The starting design is a 112-residue nanobody that sits against the anaerobic ribonucleoside-triphosphate reductase activating protein from Eubacteriales, on a surface made mostly of loops. Everything said here about structures and binding comes from computational prediction, and none of it has been measured.

Target sequence: MIISGLDKLTLLDYTGKVASIVFTGGCNFRCPYCHNGEMVKYPKNNIIAVEEVYDYLKKRVSVLDGVVISGGEPLIHEDIDDFMADIKELGYAIKLDTNGSCPEHLKKVIDKGLVDYVAMDIKGAPDKYGLITGRDSDDVSLTEKIKASVEIIMSSGVDYEFRTTYVKGLHDIEDAEEIGKLIRGAKRYFVQNYKESDRILVKLDDMGGVSDISLQPFEEDELKKIRNTITQYVGDVKVR

Starting nanobody: EVQLVESGGGLVQAGGSLRLSCVASGISSSVNFMAWYRQPPGNERDWVATILVNLTKEADSVKGRFTVSRDNAKNTLYLQMNSLEPEDTATYYCWDYWRKIWGQGTLVTVSS

Backbone model:
């Protein structure tokens, strides 16, 4: 497994806990607006030794409550289970950020009791998943994997959230209906607005003509419409 | 394994129109991040147009005359070329940004 980043302290990324964030390198998606673009495209540019991260967490367990496992996609790494087990043994709570493309691995880590909270990204409406993630648009197995991961999370008893970052130019307000149906009955969902950045995946390496493509945040009233649509399917929906 | 095959090139008079196609074949793939380039005789490849999901951008030299679009059901990228000028004479290539592959090209010749 590749660790491409470590945030030693966060007060915001694990609700109610003082935590560190471990960023794994590499992802099986190519979302144009991904703010972790460098660790997705160039995962080996900034490798942190797993032992160094473990030693830091061992030293800090008396003052930190949790660890967020994030990055590209943590579940593409088969050895992530052993790392999470070691961190749990130190006494940490673990929050897992995932894109949900690995339902069998997700079920395995949940069943082993390795995660205390799951945050799963819902990238868009099912018929747009391939377009938004750069995966094959005809790959029905991707949509089935996403649905399987949603079902695994909701039926497991693990605490969780679903969330979508909405990007004007890629998502439409009408996508909210299909997203709501996908996660119907979920405990909580967050509507997140795209934040403009020159560091997003699609803008790395300046590939001619791409720098002028306009990815925009939604207006506040548009986000409220999205929220209102999803509240028909999910009991706790917030803009975050 | 994934291949891009351009078609629709040919000889056309100035002021005319052509529609180029680029079919992505092999294992099914998304055409969500693609471009058209052109190589005039004796020159380097120049960027013509890009499509990213539902967003498009055309080079200033072709703005208002050329339109890029796609049909995901057919894994096909299109370039509609109108008001063609002799300066548009080139071999036209499609490019897949994520897979970093080129098509074989299709020749467009615009006569005066």
């Amino acid at each position: 497994m590749i660790i491409s980043g470590l945030d030693k302290l966060t007060l915001l990324d694990y609700t109610g806990k003082v935590a560190s964030i471990v960023f794994t390198g590499g992802c099986n998606f190519r979302c144009p607006y991904c703010h972790n673009g460098e660790m997705v495209k160039y995962p080996k540019n900034n490798i942190i030794a797993v032992e160094e991260v473990y030693d830091y967490l061992k030293k800090r367990v008396s003052v930190l409550d949790g660890v967020v496992i994030s990055g590209g996609e943590p579940l593409i790494h088969e050895d992530i289970d052993d790392f999470m087990a070691d961190i749990k043994e130190l006494g940490y709570a673990i929050k897992l950020d995932t894109n949900g493309s690995c339902p069998e691995h997700l079920k395995k880590v949940i069943d082993k009791g390795l995660v205390d909270y799951v945050a799963m990204d819902i990238k868009g409406a099912p018929d747009k998943y391939g377009l938004i993630t750069g995966r094959d648009s005809d790959d029905v197995s991707l949509t089935e994997k996403i649905k399987a991961s949603v079902e695994i999370i909701m039926s497991s008893g693990v605490d969780y959230e679903f969330r979508t970052t909405y990007v004007k130019g890629l998502h439409d307000i009408e996508d909210a209906e299909e997203i709501g149906k996908l996660i119907r009955g979920a405990k909580r969902y967050f509507v997140q607005n795209y934040k403009e950045s020159d560091r997003i995946l699609v803008k790395l390496d300046d590939m001619g003509g791409v720098s002028d493509i306009s990815l925009q945040p939604f207006e506040e009233d548009e986000l409220k419409k999205i929220r209102n649509t999803i509240t028909q399917y999910v009991g706790d929906v917030k803009v975050r | 394994e994934v291949q891009l095959v351009e078609s629709g090139g040919g000889l056309v008079q100035a002021g005319g129109s052509l529609r180029l196609s680029c079919v992505a074949s092999g294992i099914s793939s998304s055409v969500n991040f693609m471009a058209w380039y052109r190589q005039p005789p004796g020159n380097e490849r120049d960027w013509v147009a890009t499509i990213l999901v539902n967003l498009t951008k055309e080079a200033d030299s072709v703005k208002g005359r050329f339109t890029v679009s796609r049909d995901n059901a057919k894994n096909t990228l299109y370039l509609q070329m109108n008001s063609l000028e002799p300066e548009d004479t080139a071999t036209y290539y499609c490019w897949d940004y994520w897979r970093k592959i080129w098509g074989q090209g299709t020749l467009v010749t615009v006569s005066s």

Numbering runs sequentially along each chain and follows no antibody scheme. The nanobody's CDR2 covers a largely hydrophobic patch: L52 lies against target P32, V202 and I213, V53 against L131 and L170, and L55 against G169, I213 and L215. In CDR1, F33 meets target V202, M207 and V210, while N32 hydrogen-bonds to the backbone of target L131. From CDR3, Y97 hydrogen-bonds to the target backbone at M207 and G208, and W98 rests on target R30 and L201.

## Trial 1: L55I

L55I, in CDR2, ranks about level with the starting design, which remains the parent, the best design so far. Isoleucine keeps the contacts with target G169 and I213 but loses L215. Elsewhere, binder S30 gains a hydrogen bond to the backbone of target G130, and binder W95 meets target M207. The site seems to accept a differently branched hydrophobic side chain.

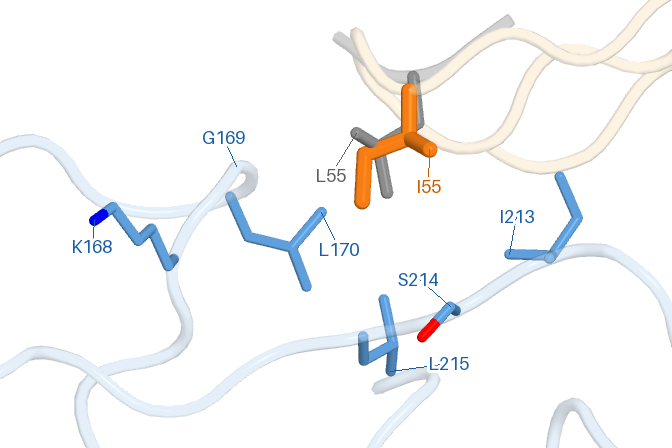
L55I near target G169, I213 and L215, with the old side chain in gray, the new one in orange and target residues in blue. In every panel, a dashed line is a polar contact in that particular model; a bond that most other predictions lack is treated as absent in the text.

## Trial 2: L52T+Y97V

Combining L52T in CDR2 with Y97V in CDR3 is predicted to be severely damaging. The variant cannot be placed reliably, so only the parent's contacts can guide us. Threonine brings a shorter, more polar side chain to target P32, V202 and I213, and valine cannot make tyrosine's hydrogen bonds to the target backbone. Either change, or both, could be responsible.

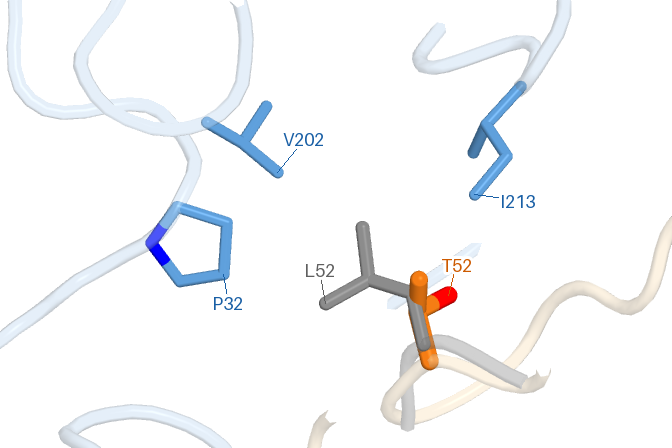
L52T laid onto the parent's pose, beside target P32, V202 and I213.

## Trial 3: L55K

With L55K, the design ranks lower than the parent. Leucine lies against target G169, I213 and L215, whereas the lysine variant has no dependable pose. Since isoleucine is tolerated here, the likely problem is a charge on a surface that offers it little compensation.

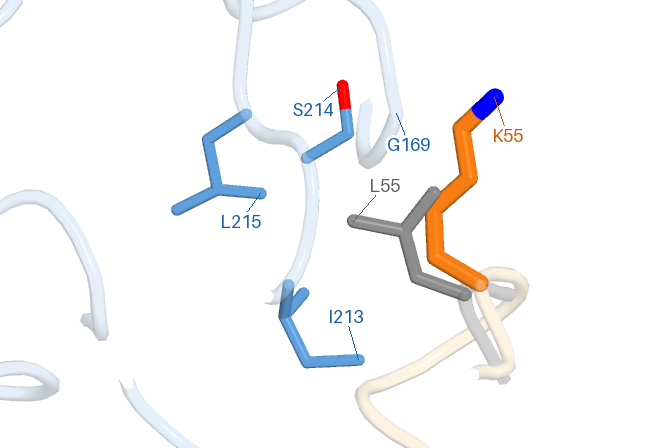
L55K with target G169, I213, S214 and L215.

## Trial 4: S28D

S28D, in CDR1, is predicted to destabilize the complex. The parent's serine touches target D136, with D138 nearby. Adding a carboxylate beside these acids plausibly causes repulsion, although the variant's placement is too uncertain to show it.

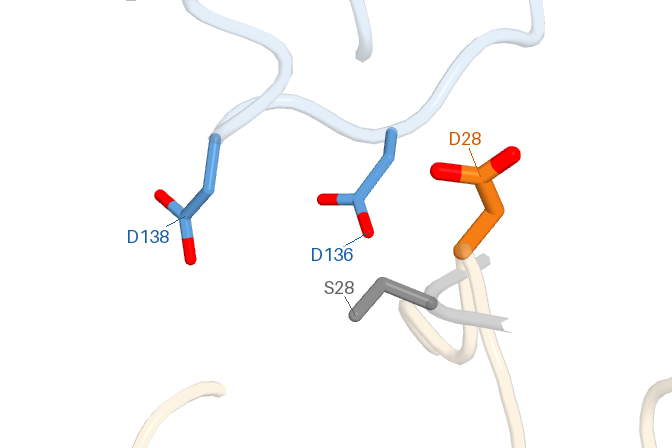
S28D beside target D136 and D138.

## Trial 5: L55G+Y97F

The pair L55G+Y97F ranks far worse than the parent. No trustworthy pose emerges. Glycine removes the side chain that covers target I213 and L215 and may loosen CDR2. Phenylalanine keeps the ring at position 97 but lacks the hydroxyl for bonding to the target backbone at M207 and G208. The cost cannot be divided between the two changes.

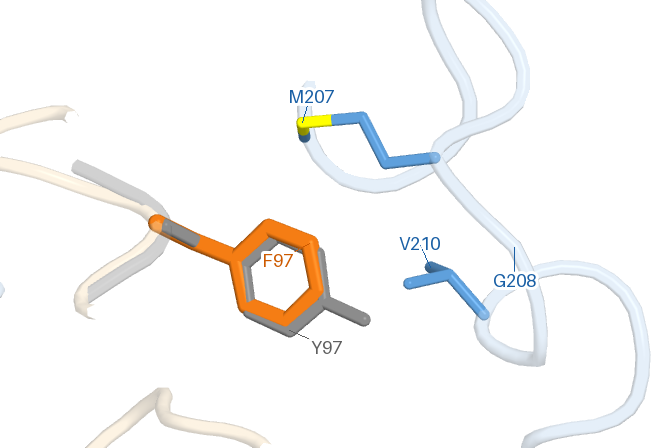
Y97F laid onto the parent's pose, with target M207, G208 and V210.

## Trial 6: L52I

L52I ranks worse than the parent. Leucine fits among target P32, V202 and I213, and with its isomer the nanobody's position becomes uncertain. Size and hydrophobicity hardly differ, which points to shape: branching next to the backbone may fit this spot less well.

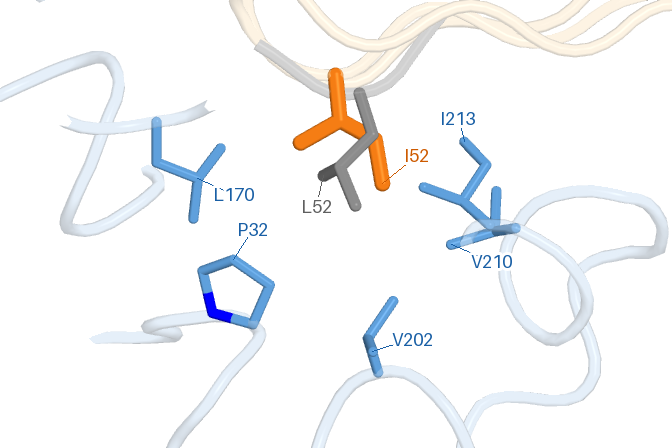
L52I among target P32, L170, V202, V210 and I213.

## Trial 7: Y97S

Y97S is predicted to be tolerated, with no real change in rank, and the parent stays. Serine makes no lasting contact, giving up tyrosine's hydrogen bonds and its packing against target M207 and V210. Meanwhile binder K100 gains a salt bridge with target D205, and binder L55 reaches target L170. These gains may offset the loss; in any case, the ring appears dispensable.

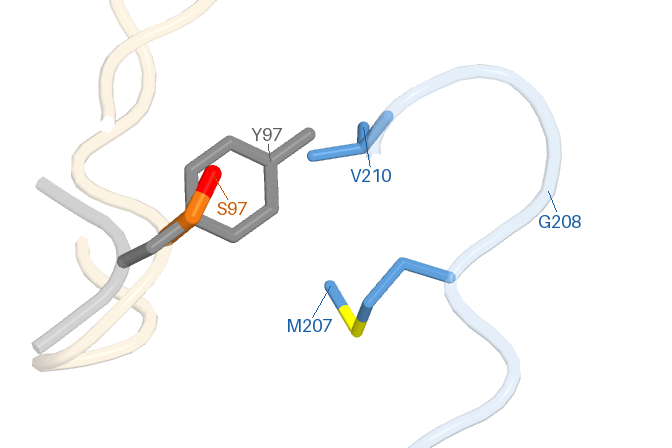
Y97S near target M207, G208 and V210.

## Trial 8: L55V

L55V leaves the ranking essentially unchanged and is not carried forward. Like isoleucine, valine holds target G169 and I213 and lets go of L215, while binder W95 again picks up target M207. A smaller aliphatic side chain seems sufficient here.

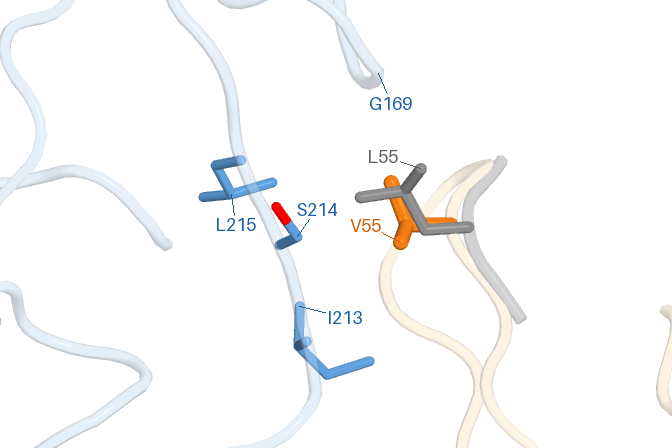
L55V with target G169, I213, S214 and L215.

## Trial 9: L52F

The prediction for L52F is a less stable complex. Leucine's contacts with target P32, V202 and I213 give way to a poorly defined arrangement. The ring may be too bulky or too rigid, and together with L52I this suggests that hydrophobicity alone does not satisfy the site.

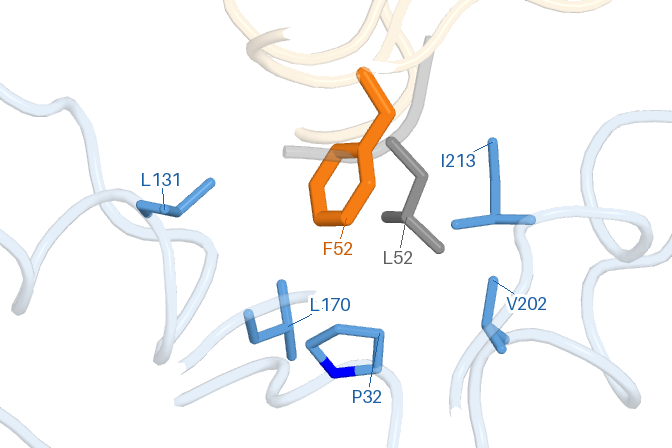
L52F among target P32, L131, L170, V202 and I213.

## Trial 10: Y97I

Y97I ranks far lower than the parent. Isoleucine cannot replace tyrosine's hydrogen bonds to the target backbone at M207 and G208, and the variant finds no reliable placement. Yet serine loses those bonds at no net cost, so their loss is an incomplete explanation. More likely, a branched, wholly nonpolar side chain is unwelcome beside this loop's polar groups.

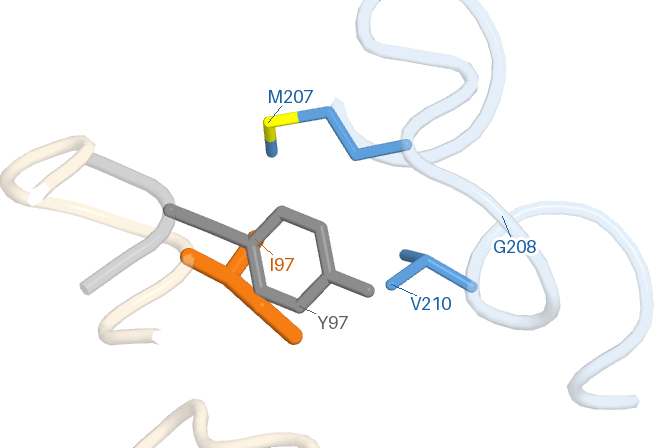
Y97I beside target M207, G208 and V210.

## Trial 11: W98Y

W98Y, in CDR3, is predicted to be advantageous, and the variant becomes the parent. Tryptophan rests on target R30 and L201. Tyrosine keeps R30, exchanges L201 for P32 and G134, and hydrogen-bonds to the backbone of target L131. A smaller ring with a hydroxyl at its tip seems well suited to a site that offers both packing and exposed backbone.

The nanobody also shifts. Its framework Y37 now touches target M207 and bonds to that residue's backbone, binder L52 moves from target P32 and V202 to L170, and binder N32 loses its hydrogen bond to target L131. The benefit may belong partly to this rearrangement.

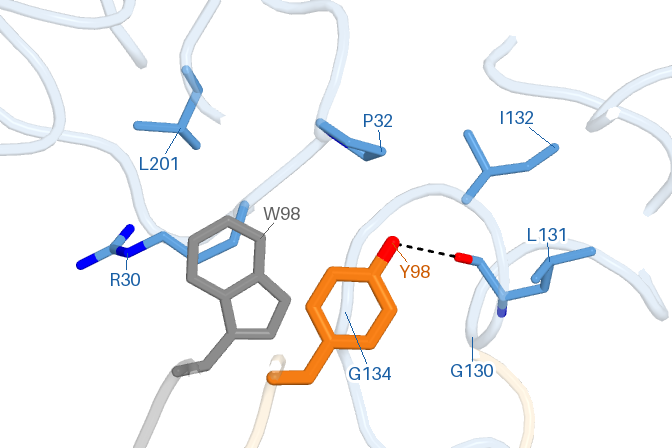
W98Y with target R30, P32, L131, G134 and L201.

## Trial 12: Y97L

On the new parent, Y97L is predicted to destabilize the complex greatly. Tyrosine now lies against target V202, D205 and V210, while the leucine variant has no pose firm enough to interpret. Leucine branches farther out than isoleucine and still fares badly, so the shared fault may be nonpolar bulk with no polar group, here next to the charged D205.

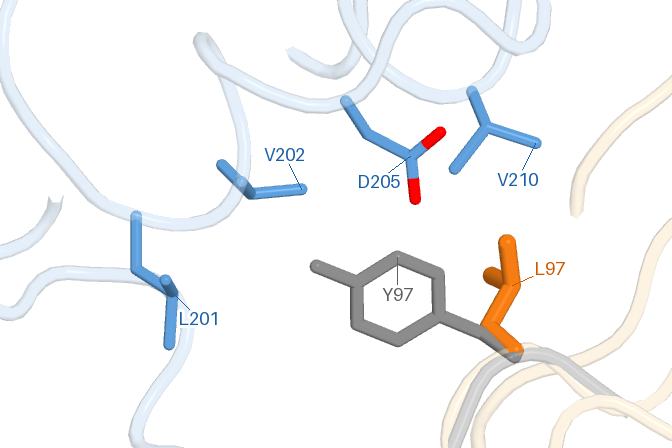
Y97L laid onto the parent's pose, near target L201, V202, D205 and V210.

## Trial 13: S29G

S29G, in CDR1, ranks much the same as the parent and is not kept. Serine has no persistent target contact in this parent, and glycine only grazes target S137. There appears to be little to lose or gain by removing the side chain.

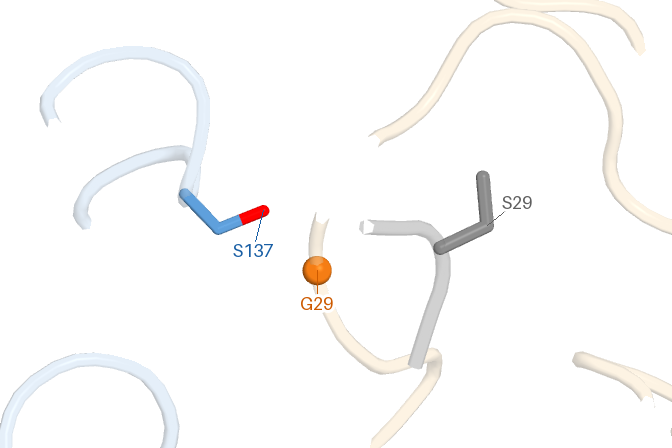
S29G beside target S137.

## Trial 14: N32G+N54D

Together, N32G in CDR1 and N54D in CDR2 rank higher, and both pass into the parent. Glycine at 32 just brushes target L131, where asparagine lay against it. Position 54 previously had no regular partner, and as aspartate it forms a backbone-to-backbone hydrogen bond with target G169, though its charge comes close to the similarly charged target D172.

Binder L52 also regains target P32, V53 settles against target L170, and Y98 adds a hydrogen bond to the backbone of target I132. The loops may be seating more closely, but neither change can be credited alone.

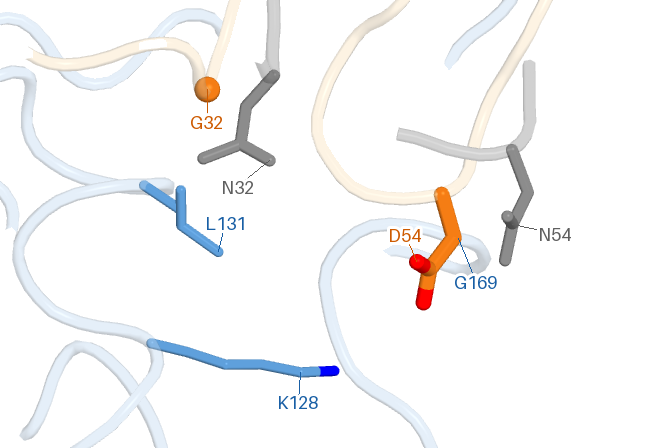
N54D and N32G with target K128, L131 and G169.

## Trial 15: Y97N

Y97N is predicted to stabilize the complex and is carried forward. In the parent, tyrosine hydrogen-bonds to target D205 and lies against V202, D205 and V210. Asparagine keeps the bond to D205 and the contact with V210 using a much smaller side chain.

Farther off, binder D54 gains a salt bridge with target K128, S30 bonds to the backbone of target G130, and V53 reaches target I132. Shedding bulk while keeping a polar partner for D205 may let the rest of the interface close up. That reading also fits the tolerance of serine and the heavy cost of isoleucine and leucine.

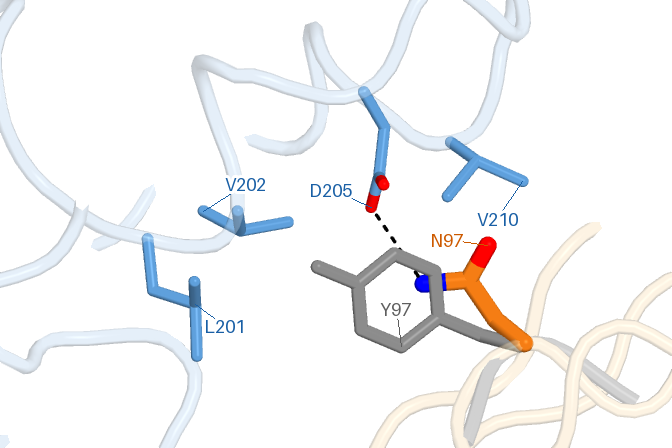
Y97N near target L201, V202, D205 and V210.

## Trial 16: S29D+L55I

S29D+L55I makes no appreciable difference to the ranking, so the parent is retained. Binder S29 by now hydrogen-bonds to target S137 through both side chain and backbone. Aspartate instead bonds through its backbone to target D136, bringing like charges together. Isoleucine at 55 keeps target G169 and L170 and adds I213, but binder V53 loses target I132 and binder D54 loses its salt bridge with target K128. The gains and losses may simply cancel.

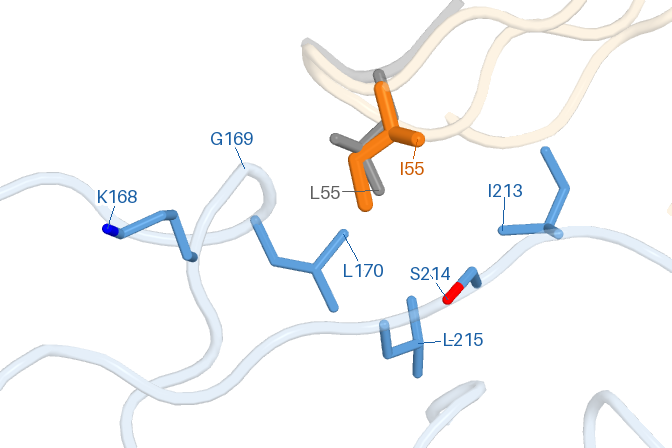
L55I with target G169, L170, I213 and L215.

## The final design

The best design of the run carries N32G+N54D+Y97N+W98Y. It ranks far better than the start, and its interface is predicted with confidence.

Final nanobody: EVQLVESGGGLVQAGGSLRLSCVASGISSSVGFMAWYRQPPGNERDWVATILVDLTKEADSVKGRFTVSRDNAKNTLYLQMNSLEPEDTATYYCWDNYRKIWGQGTLVTVSS

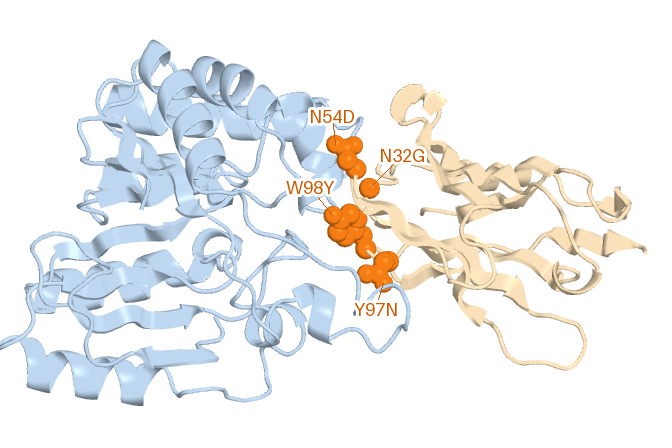
The whole final complex, with the target in pale blue, the binder in pale orange and the side chains that differ from the start as orange spheres.

## What this target wants

The predictions favor a hydrophobic center surrounded by polar contacts, many of them to the target's backbone. Binder F33, L52, V53 and L55 cover the patch formed by target P32, L131, I132, L170, V202, V210 and I213, while binder Y37, W47, W95 and W102 meet the target loop from M207 to G209. Among these binder positions, only 52 and 55 were varied. Position 52 prefers leucine to isoleucine or phenylalanine, and position 55 accepts leucine, isoleucine or valine.

In CDR3, the predictions favor tyrosine at 98, which combines packing with hydrogen bonds to the target backbone at L131 and I132, and a compact polar asparagine at 97, facing target D205. Glycine at 32 and aspartate at 54 are supported as a pair. Around the edge, modelled salt bridges join binder D54, K57, R99 and K100 to target K128, D212, D136 and D205, respectively.

The predictions argue against leucine or isoleucine at binder position 97, a reshaped side chain at 52, lysine at 55, and aspartate at 28 beside the target's acidic D136 and D138.